Changing a nanobody against a bacterial TlpA family protein disulfide reductase

The target was a bacterial TlpA family protein disulfide reductase, with this sequence: MRPMKKILALALVTFALSGTPAQKRSSLFQLPALDGRTVDLTRYRGQVVVLSFGATWCPPCREELPVLQRVADQYAGRPVAFFWVSIDDPEVSNDQLRQFVSRLGVRLPVLRDPEARILQEFKTEGVPALLILDRQGAPIGPPHVGFADPESYVNELTKTLEAMLKP

The starting nanobody, numbered sequentially rather than by an antibody scheme, was: QVQLQESGGGLVQAGGSLRLSCAASGSTHSLLIPGWYRQAPGKEREFVAAITNYFFKVYADSVKGRFTISRDNAKNTVYLQMNSLKPEDTAVYYCAVIPGPNSEYRYWGQGTQVTVSS

Every structure and binding outcome described here came from computation, and none was measured in an experiment.

The first candidate carried S103I in the binder's CDR3. Ser103 had no contacts to speak of, because the starting design could not be placed reliably on the target. The change was expected to enhance affinity, and this candidate became the current lead. Ile103 rested against target Thr56, Trp57 and Arg62, suggesting that a larger, nonpolar side chain offered a foothold that serine could not.

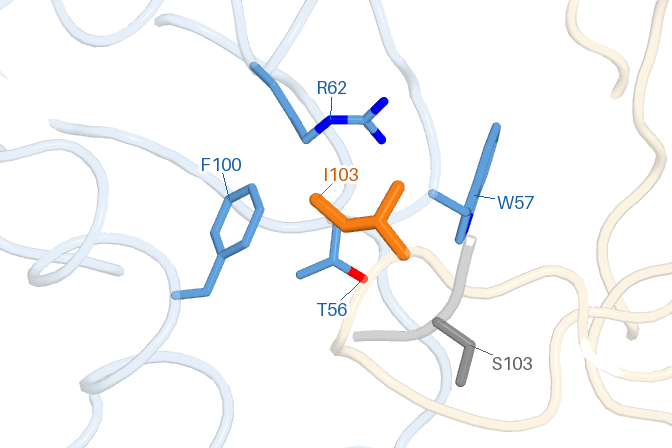
S103I near target Thr56, Trp57, Arg62 and Phe100, with the old side chain in gray, the new one in orange and target residues in blue. Dashes in these pictures mark polar contacts in a single prediction; a bond that most other predictions lack is treated as absent in the text.

Next came F56I in CDR2, where Phe56 lay against target Ile87, Ala116, Leu119, Gln120 and Glu125. This candidate scored far above the current lead and replaced it. Ile56 kept Ile87, Ala116 and Glu125, trading the other contacts for target Gly126 and Val127. A compact, branched side chain probably fitted this largely nonpolar patch more closely than a flat ring.

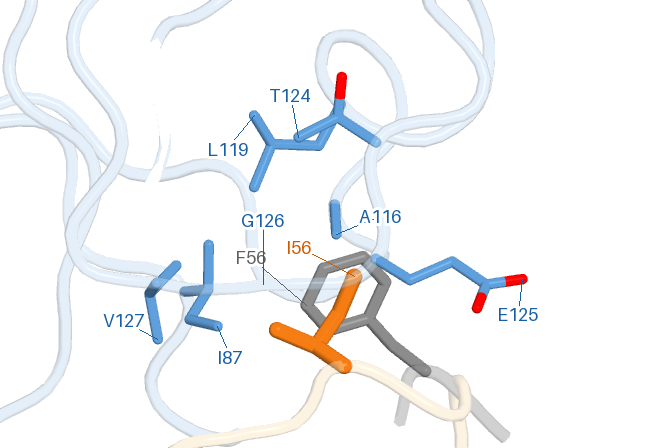
F56I among target Ile87, Ala116, Leu119 and Thr124 through Val127.

F55G in CDR2 was then paired with P101E in CDR3. Phe55 only grazed target Glu125, while Pro101 leaned on target Val92. The pair was predicted to bind worse and was dropped. Gly55 still brushed Glu125, and Glu101 made only faint contact with target Val92 and Gln96. Lost proline packing or a floppier CDR2 could have been responsible.

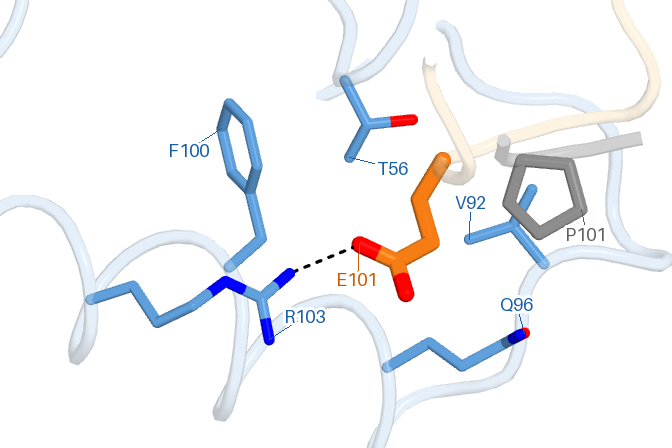
P101E near target Val92, Gln96 and Phe100.

Another candidate combined N53R in CDR2 with P101N. Asn53 had no consistent partner, and Pro101 still sat on target Val92. Together the changes were expected to enhance affinity, and both were kept. Arg53 formed a salt bridge with target Asp89, while Asn101 met target Glu91. A long, positive side chain plausibly suited this acidic loop, although neither change was tested alone.

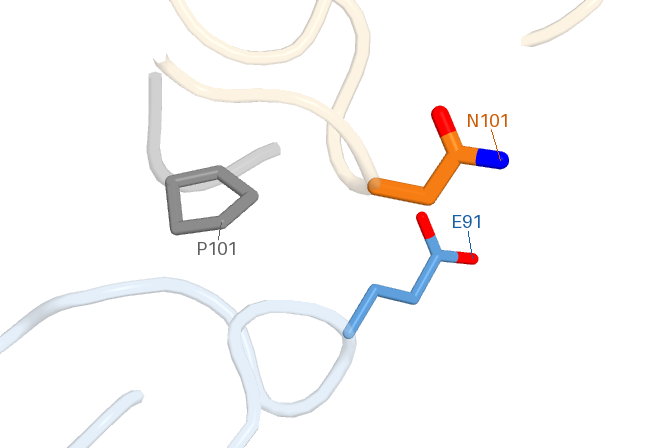
P101N beside target Glu91, with the old binder laid onto the new pose.

G100K and N101Y altered neighbors in CDR3, where Gly100 skimmed target Val92 and Asn101 touched target Glu91. The candidate scored about level with the current lead, which stayed in place. Both new residues lay against Glu91, and the Tyr101 backbone hydrogen bonded to target Gln96. The added contacts brought no evident benefit.

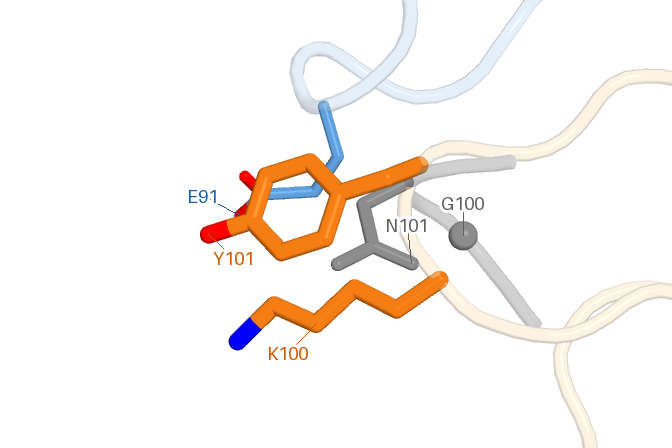
N101Y and G100K beside target Glu91.

I56P arrived together with N101H. Binder Ile56 was nestled among target Ile87, Ala116, Leu119, Glu125, Gly126 and Val127, and Asn101 touched target Glu91. This candidate was predicted to bind far worse and was discarded. No reliable pose emerged, so its contacts were unknown. Proline restricts the backbone and lacks an amide hydrogen, and may have distorted CDR2, but a contribution from histidine could not be excluded.

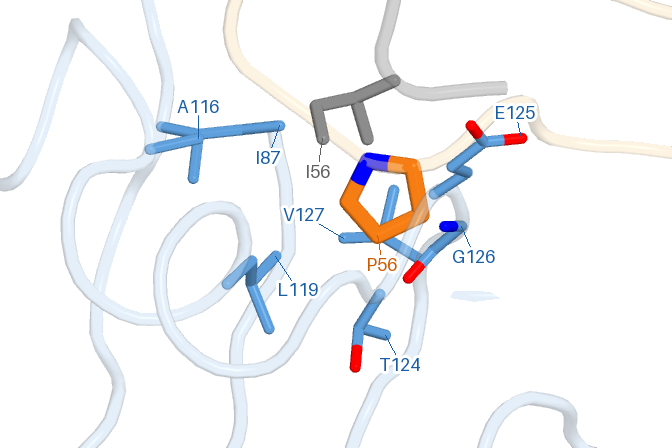
I56P laid onto the earlier design's pose, near target Ile87, Ala116, Leu119 and Thr124 through Val127.

In CDR1, I33P replaced an isoleucine that rested on target Trp57. The candidate scored above the current lead and took its place. Pro33 touched the same tryptophan, so the contacts alone did not explain the gain. Proline rings often sit well against aromatic rings, and this one may also have steadied the loop.

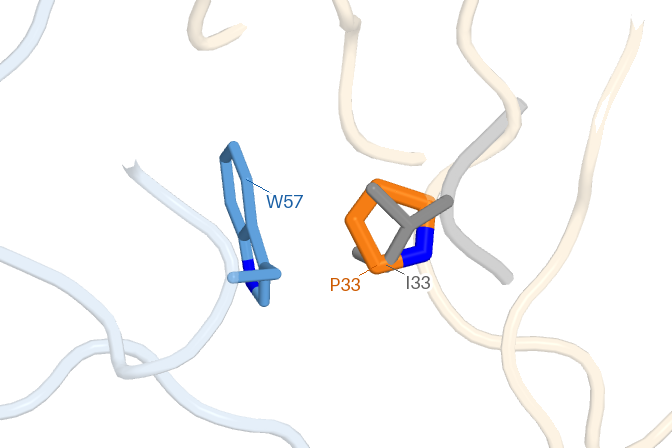
I33P beside target Trp57.

I103L exchanged one isomer for another at a binder position then touching target Thr56 and Val92. Predicted affinity was essentially unchanged, and isoleucine stayed. Leu103 held both contacts and also reached target Gln96, suggesting that this patch accepted either branching pattern in a nonpolar side chain.

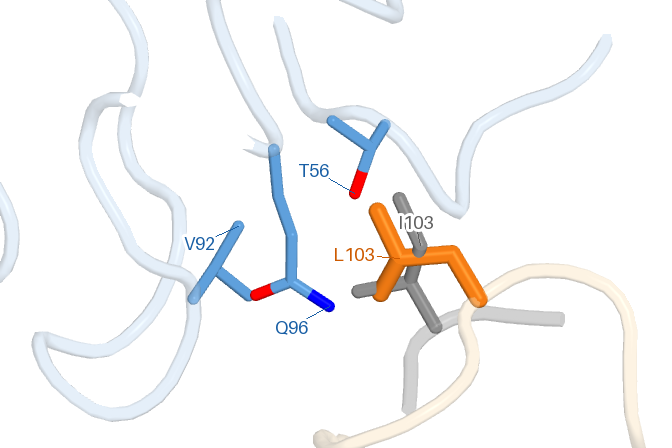
I103L near target Thr56, Val92 and Gln96.

R53N and V58Y were made together in CDR2. Arg53 had its salt bridge to target Asp89, and Val58 sat against target Trp57, Cys58, Pro60 and Val127. The pair was expected to reduce affinity sharply and was not kept. Asn53 hydrogen bonded to target Asp89 and Glu91, while Tyr58 touched target Trp57, Ile87 and Glu125 through Val127. The pose shifted, separating binder Thr52 from target Trp57, and binder Ile56 from target Ile87 and Leu119. The bulky tyrosine may have intruded on the patch used by Ile56, though the missing salt bridge could also have mattered.

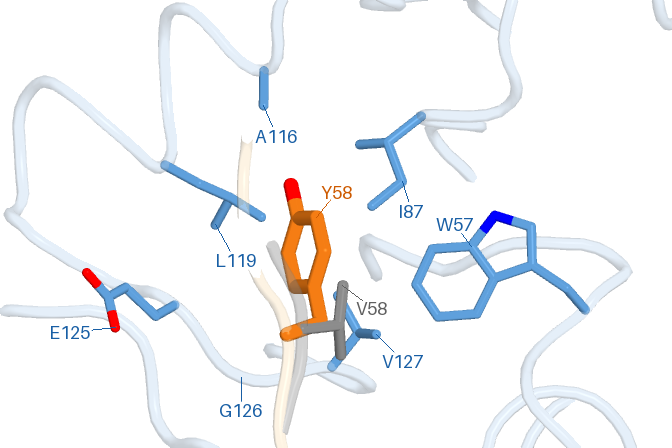
V58Y near target Trp57, Ile87 and Glu125 through Val127, with the old binder laid onto the new pose.

The following candidate carried I56L alone. Binder Ile56 spanned target Ile87, Ala116, Leu119 and Glu125 through Val127. Leucine scored below the current lead and was set aside. It retained only Leu119 and Glu125, and the backbone of binder Tyr54 lost its hydrogen bond to target Gln120. Since the two side chains are alike in size and greasiness, shape was the likely cause, with isoleucine branching closer to the backbone.

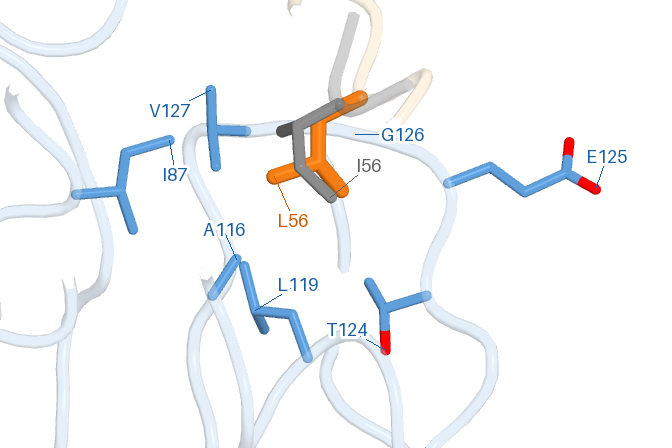
I56L among target Ile87, Ala116, Leu119 and Thr124 through Val127.

P33Y and R53K changed the binder's proline on target Trp57 and its arginine paired with target Asp89. The candidate was predicted to bind worse, leaving the current lead as it was. Tyr33 still touched Trp57 and added a hydrogen bond to the Asp89 backbone, and Lys53 preserved the salt bridge. These contacts did not account for the decline, which could have come from either change.

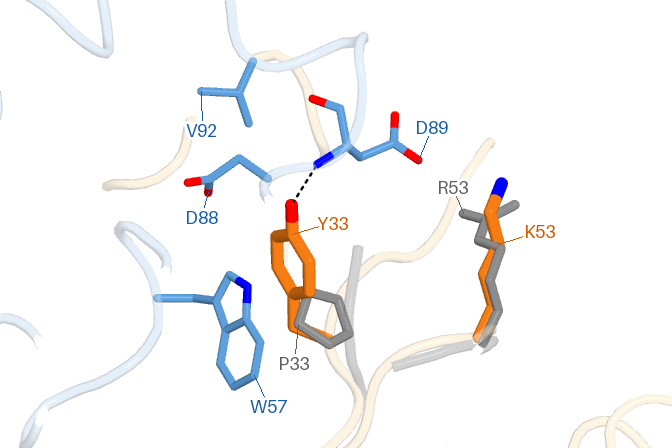
P33Y and R53K near target Trp57, Asp88, Asp89 and Val92.

T52N in CDR2 came with E104D in CDR3. Thr52 lay against target Trp57, while Glu104 hardly reached target Arg103. This combination was predicted to bind better and became the current lead. Asn52 stayed on Trp57, and Asp104 formed a salt bridge with Arg103. The shorter acid may have placed its charge more favorably, but its effect was not separated from that of Asn52.

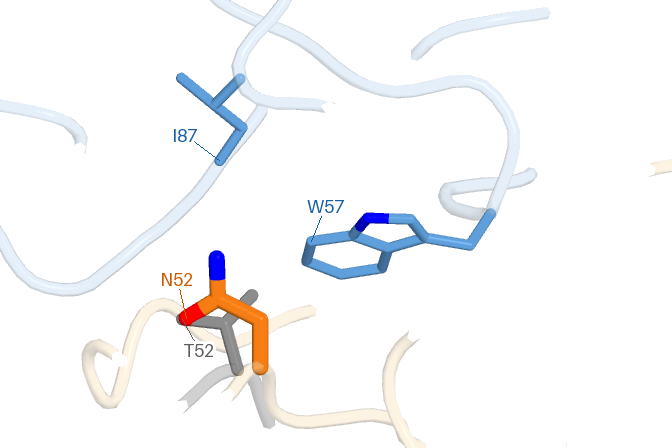
T52N near target Trp57 and Ile87.

V58A trimmed a binder valine that contacted target Trp57, Cys58 and Pro60. It scored about the same as the current lead, and valine was retained. Ala58 touched only Cys58, but binder Phe47 gained contact with target Pro60, and binder Asp61 with target Ala148. Those gains may have offset the lost packing.

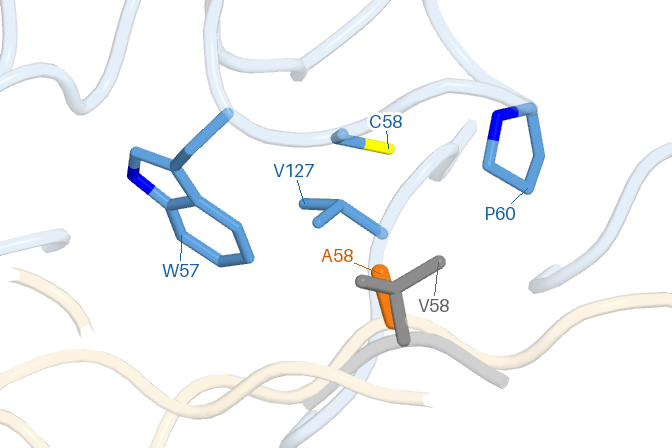
V58A near target Trp57, Cys58, Pro60 and Val127.

I56N and I103Q put polar amides in place of two binder isoleucines. Ile56 occupied its patch around target Ile87, Leu119 and Val127, and Ile103 now lay against target Thr56, Val92, Gln96 and Phe100. The candidate scored far below the current lead and was dropped. Asn56 kept only Ile87, and Gln103 found no lasting partner. Backbone hydrogen bonds from binder Tyr54 to target Gln120 and from binder Asn101 to target Gln96 also disappeared. Nonpolar packing had probably helped hold both loops in place, although the cost of each change was unknown.

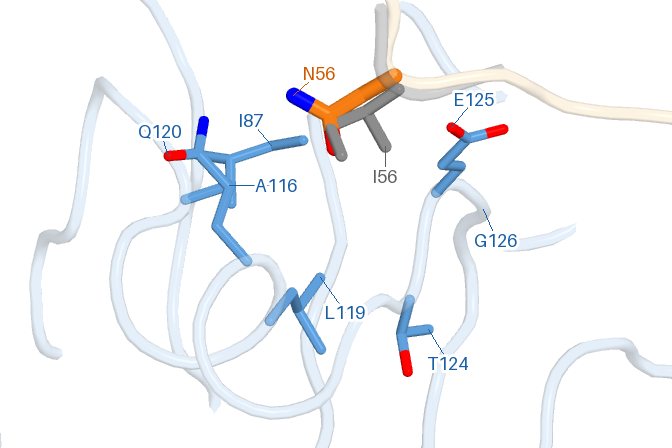
I56N near target Ile87, Ala116, Leu119, Gln120 and Glu125.

Back in CDR1, L32Y enlarged a residue that only brushed target Asp89. No real change in affinity was expected, so leucine stayed. Tyr32 lay against target Trp57, Asp88 and Asp89 and hydrogen bonded to the Asp89 backbone. The cost of displacing water from this acidic loop may have canceled the benefit.

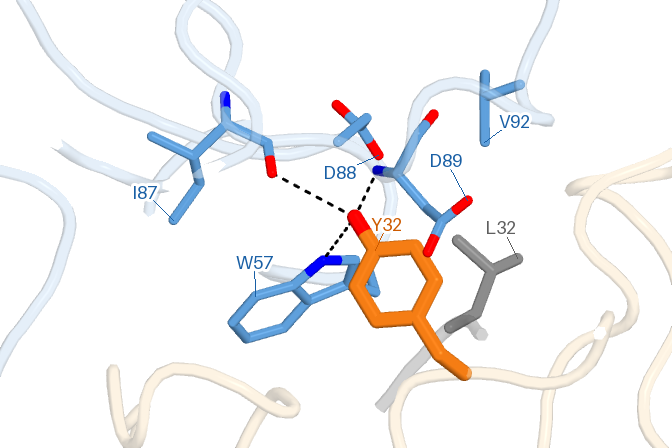
L32Y near target Trp57, Asp88 and Asp89.

N101K changed a CDR3 residue whose backbone hydrogen bonded to target Gln96. The candidate was predicted to bind about as well as the current lead and was not adopted. Lys101 made the same bond, and binder Leu32 settled against target Asp89. A contact made through the backbone probably depended little on which of these side chains was present.

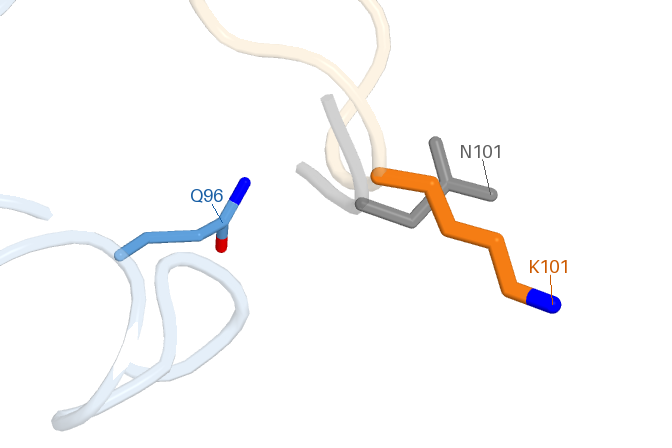
N101K beside target Gln96.

L32I revisited the binder leucine at the edge of target Asp89. It scored on a par with the current lead, and leucine again remained. Ile32 made the same glancing contact, so there was probably little for the altered branching to affect.

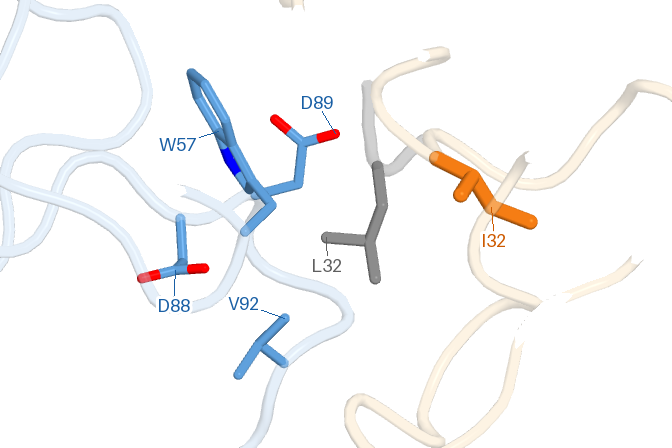
L32I near target Trp57, Asp88, Asp89 and Val92.

The best design overall was the candidate that added T52N and E104D to S103I, F56I, N53R, P101N and I33P. It had a confidently modelled interface and was predicted to bind far better than the start. Its sequence was: QVQLQESGGGLVQAGGSLRLSCAASGSTHSLLPPGWYRQAPGKEREFVAAINRYFIKVYADSVKGRFTISRDNAKNTVYLQMNSLKPEDTAVYYCAVIPGNNIDYRYWGQGTQVTVSS

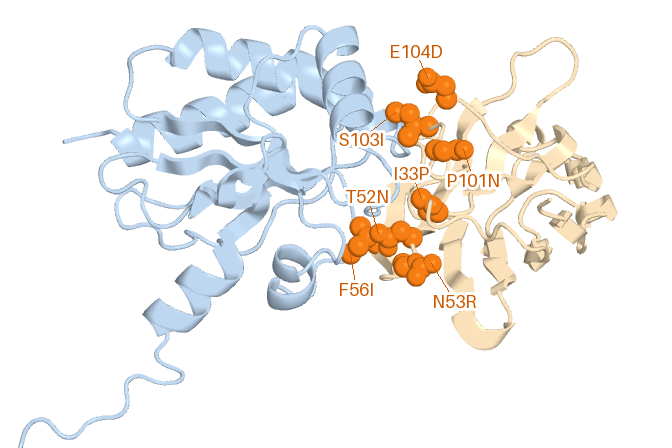
The final complex, with the target in pale blue, the binder in pale orange and side chains that differ from the start as orange spheres.

Above all, the predictions favored two nonpolar anchors on the binder. Position 56 did best with isoleucine, which fitted among target Ile87, Ala116, Leu119 and Glu125 through Val127, and outscored both phenylalanine and leucine. Position 103, which ended against target Thr56, Val92, Gln96 and Phe100, accepted isoleucine or leucine. Target Trp57 was another focus, surrounded by binder Pro33, Ala50, Asn52, Val58 and Ile98. There the predictions preferred proline at 33 and allowed valine or alanine at 58.

Polar contacts completed the modelled interface. Binder Lys57, which was never varied, paired its backbone with those of target Glu125 and Val127 and formed a salt bridge with Glu125. The backbones of binder Tyr54 and Asn101 bonded to target Gln120 and Gln96, respectively. Aspartate at binder position 104, opposite target Arg103, and arginine at 53 were each favored only as part of a pair of changes, and the earlier bridge from Arg53 to target Asp89 was not among the final contacts.

The predictions most strongly disfavored candidates with polar amides at both anchors, with proline at 56 alongside histidine at 101, or with tyrosine at 58 alongside the loss of Arg53. Extra contacts from binder positions 32, 100 and 101 brought no clear gain when lysine or tyrosine supplied them. What the predictions favored was keeping both anchors seated, with compact side chains around target Trp57.